Mutating an antibody Fv against the Eaf protein of a Salmonella phage

The target is the Salmonella phage protein Eaf: MSNIDKLNDHELVDLKRDIERELKRRAEGPKITTYYVVSCITDAQHFTDMDCALRCLKRVTEDLMEWVAESPENRDYVNRCTGIVGAKLQVEEMNLDHFNMCVAEKYFDDICYPPETAQ

The starting antibody, numbered sequentially along each chain, is: VH: QVQLVQSGAEVKKPGASVKVSCKASGYIFTGYNIHWVRQAPGQGLEWMGYISPKIGYSKYNEKFRGKATMTSDTSASTAYMELSSLRSDDTAVYYCARRGGASFALAYWGQGTTVTVSS VL: DIVMTQSPSTLSASVGDRVTITCKASQDVYDYVAWYQQKPGKAPKLLISDADILQSGVPSRFSGSGSGTEFTLTISSLQPDDFATYFCQQDKKKPWTFGQGTKLEIK

Backbone model:
Amino acid sequence: MSNIDKLNDHELVDLKRDIERELKRRAEGPKITTYYVVSCITDAQHFTDMDCALRCLKRVTEDLMEWVAESPENRDYVNRCTGIVGAKLQVEEMNLDHFNMCVAEKYFDDICYPPETAQ
Amino acid sequence: QVQLVQSGAEVKKPGASVKVSCKASGYIFTGYNIHWVRQAPGQGLEWMGYISPKIGYSKYNEKFRGKATMTSDTSASTAYMELSSLRSDDTAVYYCARRGGASFALAYWGQGTTVTVSS
Amino acid sequence: DIVMTQSPSTLSASVGDRVTITCKASQDVYDYVAWYQQKPGKAPKLLISDADILQSGVPSRFSGSGSGTEFTLTISSLQPDDFATYFCQQDKKKPWTFGQGTKLEIK
Repeated sequence: MSNIDKLNDHELVDLKRDIERELKRRAEGPKITTYYVVSCITDAQHFTDMDCALRCLKRVTEDLMEWVAESPENRDYVNRCTGIVGAKLQVEEMNLDHFNMCVAEKYFDDICYPPETAQ
Repeated sequence: QVQLVQSGAEVKKPGASVKVSCKASGYIFTGYNIHWVRQAPGQGLEWMGYISPKIGYSKYNEKFRGKATMTSDTSASTAYMELSSLRSDDTAVYYCARRGGASFALAYWGQGTTVTVSS
Repeated sequence: DIVMTQSPSTLSASVGDRVTITCKASQDVYDYVAWYQQKPGKAPKLLISDADILQSGVPSRFSGSGSGTEFTLTISSLQPDDFATYFCQQDKKKPWTFGQGTKLEIK
């Protein structure tokens, strides 16, 4: 900004427009997008669509029940754990820019569904 | 993109062992189990079991208990299946596979490793 | 173990035909059934998950239906690329089991 007095009128108008655009972006803040994490003993998956996350949660819960039933050692492992051991669904948020980067990098596990299911 | 690349074809004599590798890329290796499926010549598909790289747990189809040993190396993003005491009826194509996102269906497959056991 | 029985074992059809392959489970598997296509020398390719969920990149002429113990895979208008062997698989209860396969041939 040290040379603002050297700009012509057209350059000043363009700079003002650029400043106004940036201030609008800051005032709007990061846009929040919700995503879902399904966790269990063996894995953790990330989804953009709640129906995909709930289907996953159902399946991993059923698998955990079978796993616990397989042996006393498996059941004892679950009982001793203080961290994320069982199946759970977490609802998380990220700003839109971060979300779009995650989609481009295929971070979300609902790649098996057409994009229309991730609205 | 998710990719599973298997080791090359093997020819073995009865009584020998073989270790098939499955190198994973394009996803977090510890986030998913790796399943093994066999297909004898002119036959259907048989699920053999899985390895959980996250916790080092292996589950076997009872038919292959004692025949197959499934392991993984997280630092190499690679799963292994060792077949011991090979017999001619162990001749088959062996696939590694990984589930998709919201279902347990096997969405990603290695190219297969042909193991031939002959005297 | 849950037995998956496919019918027919071999199916001859012409391009443009509507084709139906059936799969019966020996016990209730809910909708936990997948369908795979396999061509000679290739790995199986997932077509359908959870009985009726079409996988990304699979042509819409493929569809699945069923629940409980009876399931169908339908190809609404057969194309040259569809001649292959098809497998159903249950993933409700381990050990996971496949049907014996249906070979779809050119008539």

All structures and outcomes here are computed predictions, and none rests on a measured affinity.

In round 1, heavy-chain R99M is predicted to be deleterious. The arginine, in CDR-H3, forms a salt bridge with target D43 and a hydrogen bond with target Q45. Methionine offers length without that polar chemistry, which may explain the result, but the model cannot place the mutant reliably. The starting antibody remains the best design so far.

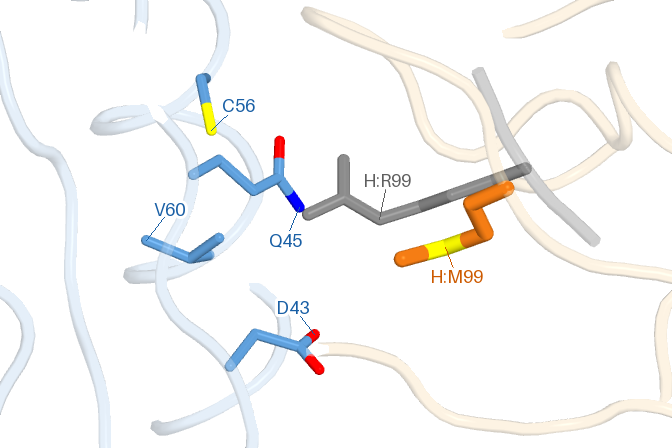
Heavy-chain R99M is shown with the old side chain gray, the new one orange, and target D43, Q45, C56 and V60 blue. These views use one predicted model apiece and draw its polar contacts as dashes; the text follows the consensus of the predictions, so the two can differ.

Round 2 tries heavy-chain Y57F, which is expected to hurt. This CDR-H2 tyrosine rests against target W67 and hydrogen-bonds to target E70. Phenylalanine keeps the W67 contact and reaches target N74, but loses the hydrogen bond. The hydroxyl therefore seems useful, and the tyrosine stays.

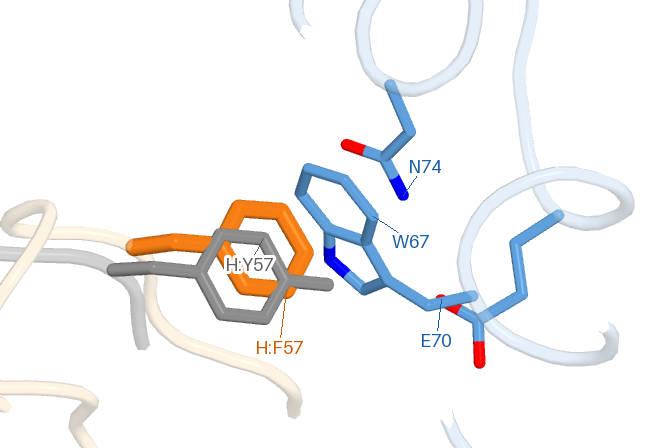
Heavy-chain Y57F is shown with target W67, E70 and N74.

Heavy-chain G56D, in round 3, is predicted to be neutral. Neither residue at this CDR-H2 position holds a lasting contact with the target, so the added charge apparently has no partner. Nearby contacts rearrange without net benefit, and the mutation is dropped.

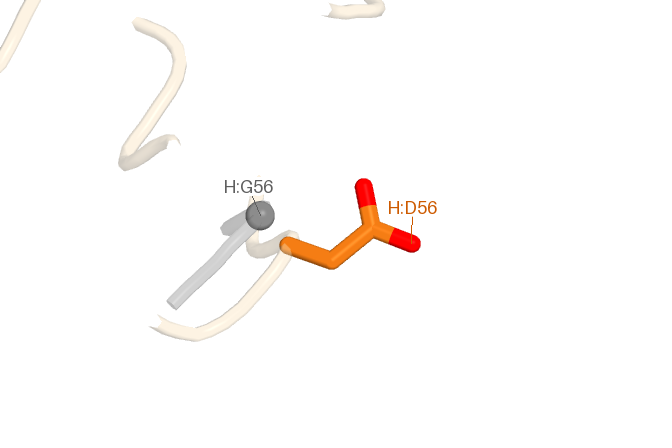
Heavy-chain G56D has no target residue close enough to draw.

In round 4, light-chain S56F leaves predicted binding about the same. The CDR-L2 serine only grazes target C112, whereas phenylalanine lies against target K106 and the stretch from Y113 to E116. Meanwhile, light-chain I53 loses target Y113. Touching more residues need not improve an interface, and the serine is retained.

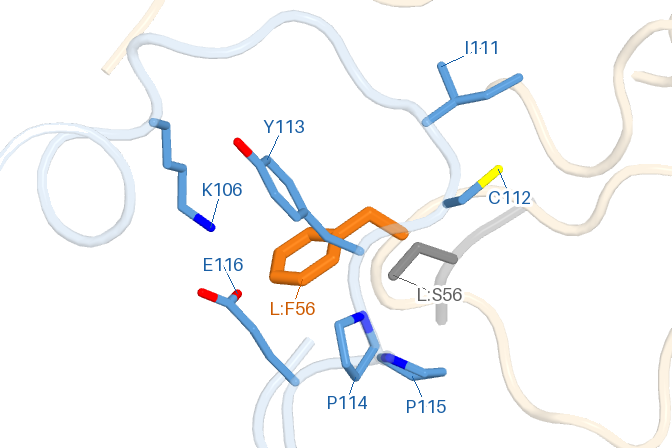
Light-chain S56F appears with target K106 and I111 through E116.

Round 5 combines heavy-chain Y32E + K54L, and the pair is predicted to be neutral. In CDR-H1, tyrosine contacts target Q45 and hydrogen-bonds to target D109; glutamate bonds to Q45 but sits near the like charges of target D43 and D109. In CDR-H2, leucine gives up the lysine's hydrogen bonds to the target backbone at C40 and I41. New CDR-H3 contacts may offset these costs. Neither mutation is kept.

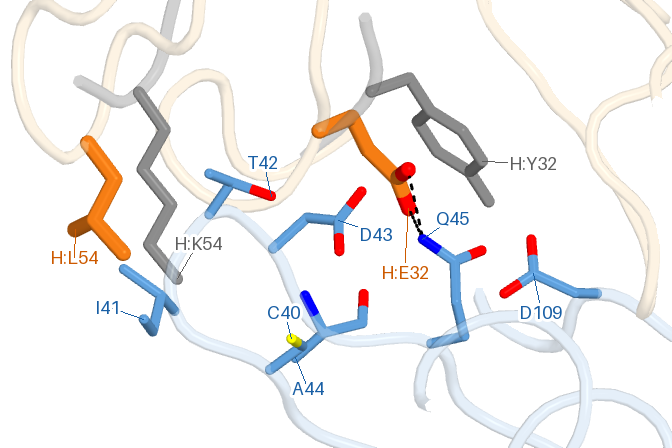
Heavy-chain Y32E + K54L is shown with target C40 through Q45 and D109.

With light-chain Y32Q in round 6, the antibody is far less likely to bind, by the model. The CDR-L1 tyrosine lies against target helix residues R59 and E62 and hydrogen-bonds to the latter. Glutamine can form hydrogen bonds too, so the broad ring may be what is missed, although the mutant has no dependable structure to check. It is discarded.

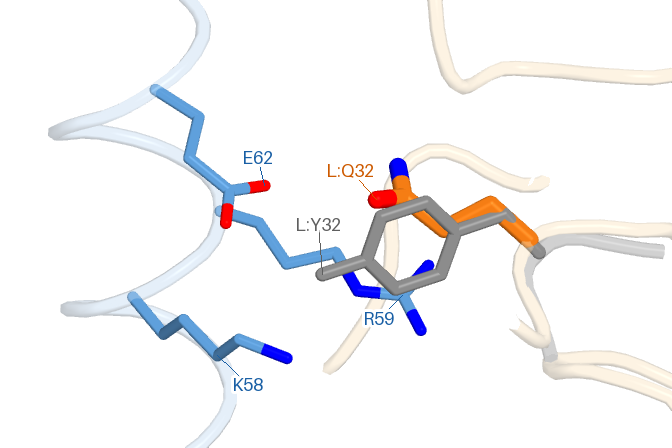
Light-chain Y32Q appears with target K58, R59 and E62.

Round 7 tests light-chain S56Y, which is expected neither to help nor to hurt. Tyrosine extends the serine's faint contact across target C112, Y113 and P114, while light-chain I53 again loses Y113. Both aromatic replacements seem to trade one contact for another, and the serine stays.

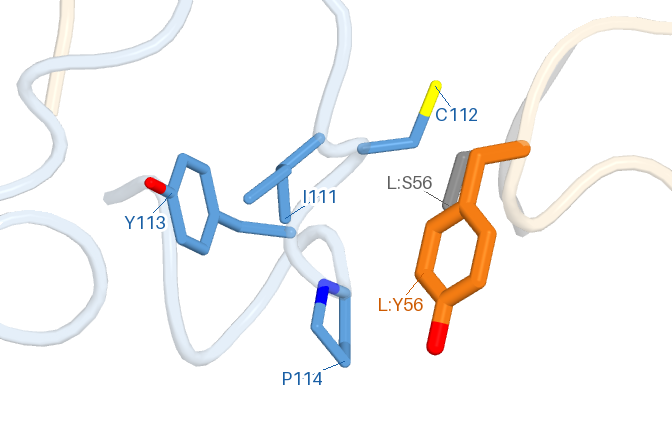
Light-chain S56Y is shown with target I111 through P114.

In round 8, heavy-chain K59Y is predicted to be beneficial. The CDR-H2 lysine forms a salt bridge with target E70. Tyrosine holds that partner through a hydrogen bond and also leans on target W67. Its ring and hydroxyl plausibly suit a helix face that presents an aromatic residue beside an acidic one. This mutant becomes the best design so far.

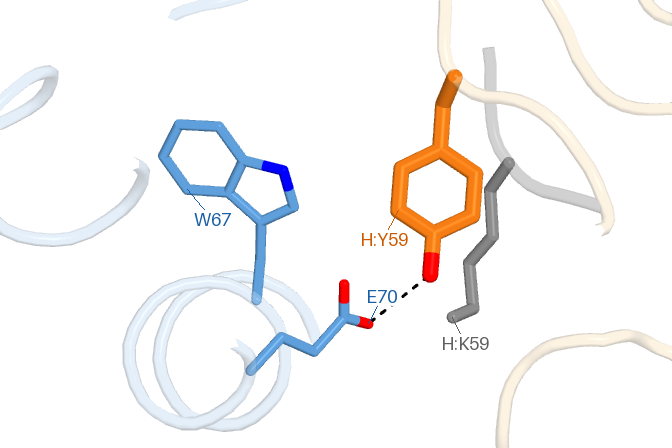
Heavy-chain K59Y appears with target W67 and E70.

Heavy-chain N33D, in round 9, makes little difference to predicted binding. The CDR-H1 asparagine skims target T42 and D43, and aspartate skims only T42. Heavy-chain K54 gains a salt bridge to target D43, but heavy-chain S52 loses its hold on target T42. These shifts may cancel, and the mutation is set aside.

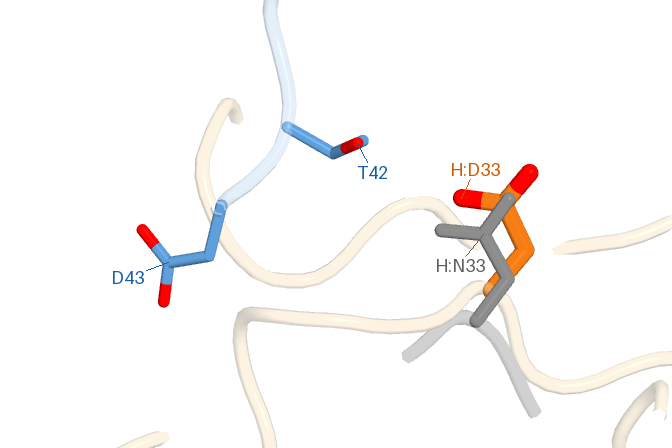
Heavy-chain N33D is shown with target T42 and D43.

Round 10 brings heavy-chain Y108V, predicted to be neutral. The CDR-H3 tyrosine has no persistent target partner, while valine meets target Y113, as does heavy-chain V2. As in rounds 4 and 7, added contact near this end of the target brings no computed advantage. The tyrosine is retained.

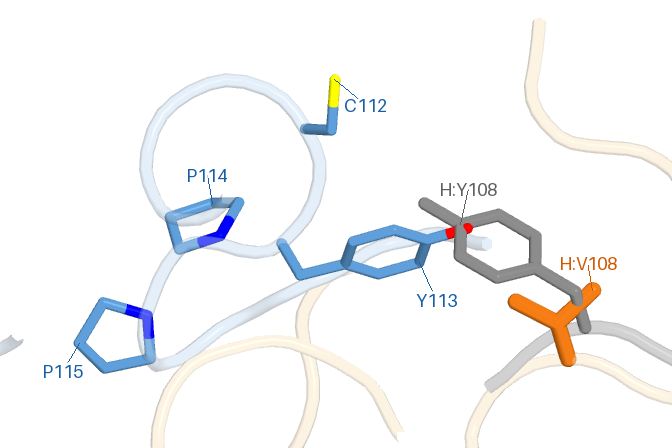
Heavy-chain Y108V appears with target C112 through P115.

In round 11, heavy-chain A102L is predicted to bind much worse. The CDR-H3 alanine nestles among target F47, C52, R55 and C56. Leucine keeps F47 but otherwise meets target D109 and D110, and the antibody shifts, separating heavy-chain Y32 from target Q45 and D109. The site appears too tight for leucine, which is rejected.

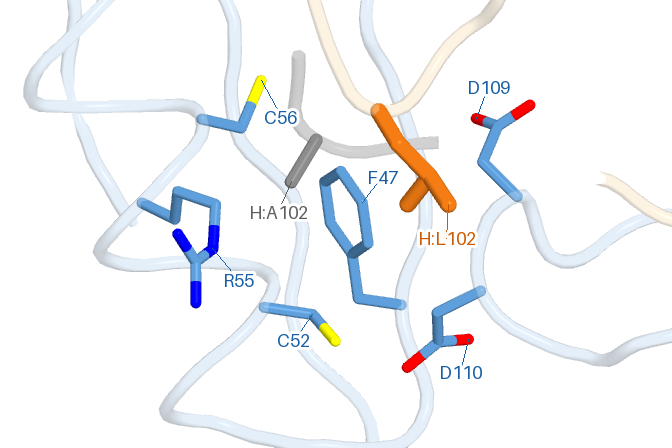
Heavy-chain A102L is shown with target F47, C52, R55, C56, D109 and D110.

Heavy-chain A102G, in round 12, is expected to hurt. Glycine gains a backbone hydrogen bond with target I111 but gives up the contacts around the alanine's methyl group, and it may also loosen the loop. Together with the leucine result, this suggests a small recess that needs filling but has little spare room. Alanine stays.

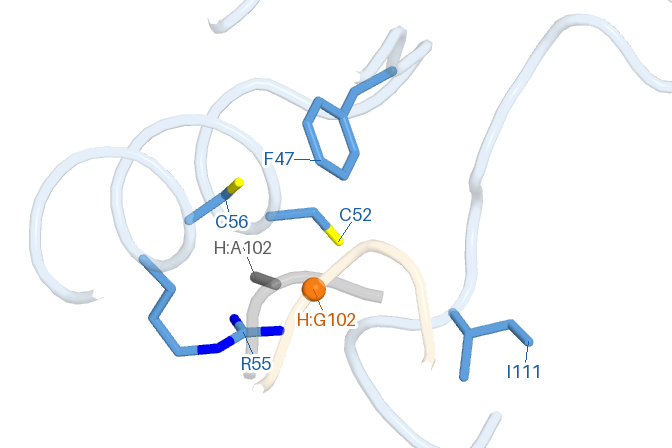
Heavy-chain A102G appears with target F47, C52, R55, C56 and I111.

Round 13 combines heavy-chain S52A + K54R, making the antibody more likely to bind, by the model. Alanine still touches target T42, though it loses the serine's hydrogen bond to that residue's backbone. Arginine preserves the lysine's contacts with target C40 and T42, and also lies against target D43 and bonds to its backbone. The broad guanidinium group may suit this stretch of backbone carbonyls, but neither mutation is tested alone, so the credit cannot be divided. Both enter the best design so far.

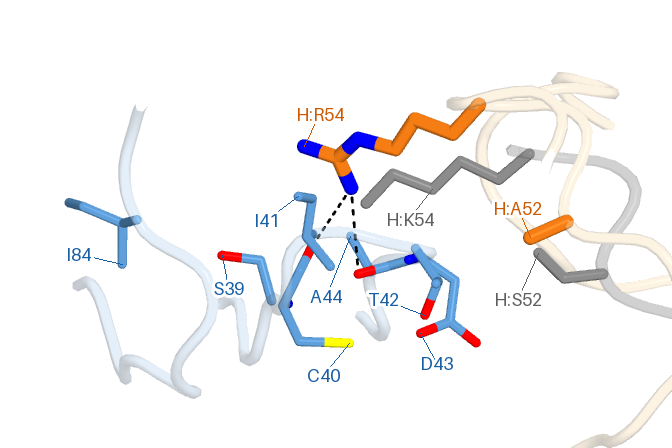
Heavy-chain S52A + K54R is shown with target S39 through A44 and I84.

In round 14, heavy-chain G31N is expected to help. The CDR-H1 glycine already pairs its backbone with that of target A44, in a strand. Asparagine keeps this bond and settles against A44 as well. Heavy-chain G101 gains a hydrogen bond to target Q45, while heavy-chain R54 loses its bond to target C40. A closer fit along the strand may explain the gain, and the mutation is carried forward.

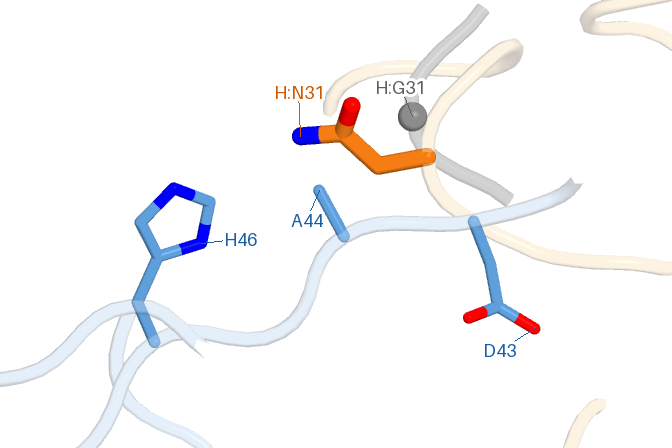
Heavy-chain G31N appears with target D43, A44 and H46.

Heavy-chain R54G, in round 15, is predicted to be strongly deleterious. Arginine lies along target T42 and D43, whereas glycine holds no lasting contact, and neighboring heavy-chain I55 loses target I41. Since leucine is tolerated here in the round 5 pair, having a substantial side chain may matter more than its charge. Arginine remains.

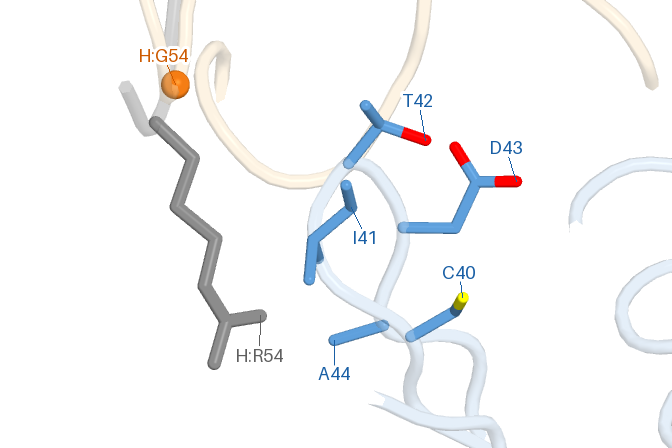
Heavy-chain R54G is shown with target C40 through A44.

Round 16 tests light-chain D91Y, which is predicted to bind worse. The CDR-L3 aspartate holds target R59 through both a backbone hydrogen bond and a salt bridge. Tyrosine preserves only the backbone bond, and light-chain D50 also loses its bridge to R59. That arginine appears to favor acidic partners, and the mutation is dropped.

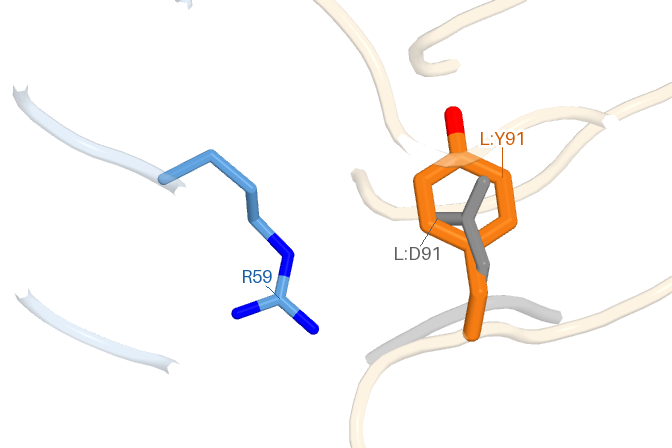
Light-chain D91Y appears with target R59.

In round 17, light-chain D50W + D91Y is expected to hurt greatly. The pair removes the CDR-L2 aspartate's salt bridges to target R55 and R59 along with the CDR-L3 bridge to R59. The setback exceeds that of D91Y alone, suggesting a further cost from lost charge or tryptophan's bulk. No trustworthy placement emerges to distinguish these explanations, and both aspartates stay.

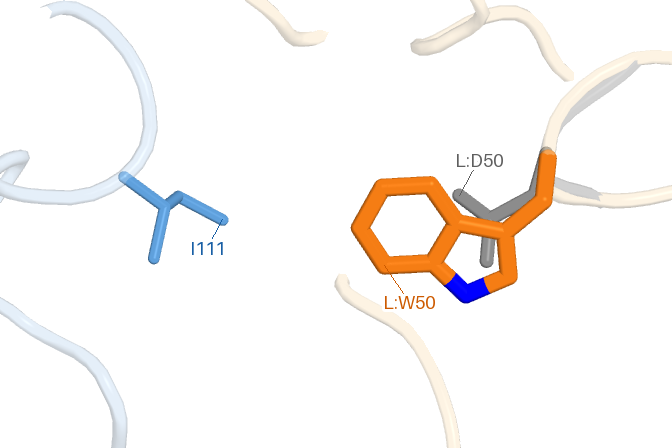
Light-chain D50W is shown with target I111, with the old binder laid onto the new pose.

Heavy-chain R99T + A102D, in round 18, leaves the antibody far less likely to bind, by the model. Threonine is probably too short to replace the arginine's hydrogen bond to target Q45, and aspartate puts a charge where alanine fits against target F47, R55 and C56. Either could be responsible, and the mutant's position on the target is uncertain. Neither is kept.

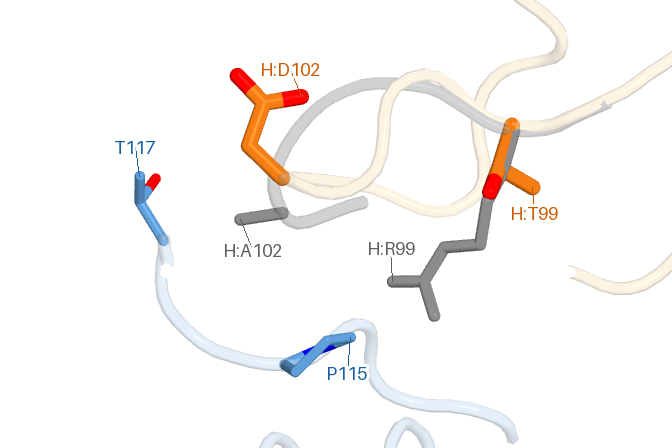
Heavy-chain R99T + A102D is shown with target P115 and T117, with the old binder laid onto the new pose.

Round 19 tries heavy-chain R98K, which is predicted to be neutral. The CDR-H3 arginine forms a salt bridge with target D109, which lysine scarcely reaches. New hydrogen bonds from heavy-chain Q1 to target E105 may compensate. The arginine is retained.

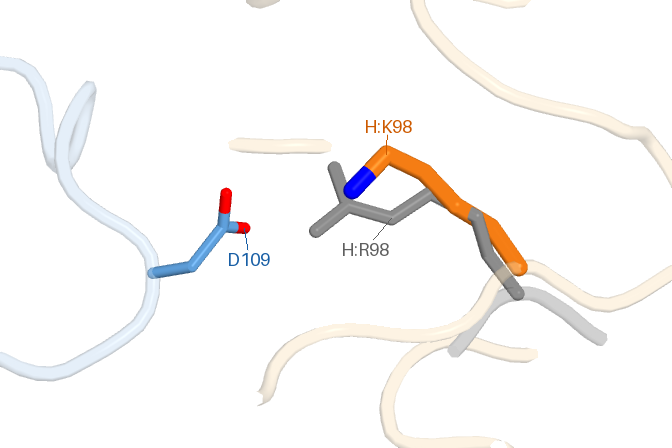
Heavy-chain R98K appears with target D109.

The best design overall carries heavy-chain G31N + S52A + K54R + K59Y. It is predicted to bind far better than the starting antibody, with moderate confidence in the modelled interface. Its sequence is: VH: QVQLVQSGAEVKKPGASVKVSCKASGYIFTNYNIHWVRQAPGQGLEWMGYIAPRIGYSYYNEKFRGKATMTSDTSASTAYMELSSLRSDDTAVYYCARRGGASFALAYWGQGTTVTVSS VL: DIVMTQSPSTLSASVGDRVTITCKASQDVYDYVAWYQQKPGKAPKLLISDADILQSGVPSRFSGSGSGTEFTLTISSLQPDDFATYFCQQDKKKPWTFGQGTKLEIK

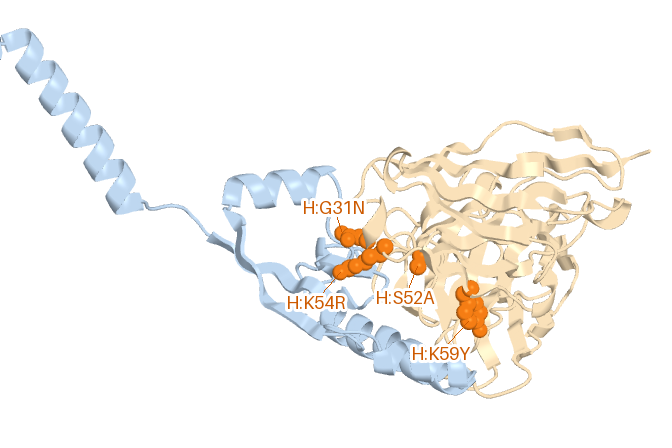
The final complex is shown with the target pale blue, the binder pale orange and the mutated side chains as orange spheres.

The predictions favor a binder that follows the target's I41 to Q45 segment closely and matches the chemistry of its helices. Along that segment, they favor asparagine at heavy-chain 31, alanine at heavy-chain 52 paired with a long arginine at 54, and heavy-chain R99 reaching target Q45. Against target W67 and E70, they favor tyrosines at heavy-chain 57 and 59, each supplying a ring and a hydroxyl. Heavy-chain 102 fares best as alanine, beside target F47 and C56.

Around target R55, R59 and E62, the favored partners are acidic light-chain D50 and D91 and aromatic light-chain Y32. Heavy-chain F104 and light-chain K94 also contact this helix, though neither is varied. The predictions argue against replacing those acids with aromatics, stripping the side chain from heavy-chain 54, removing the polar tip of heavy-chain 57 or 99, and making heavy-chain 102 larger or smaller. Extra contact around target Y113 brings no predicted gain.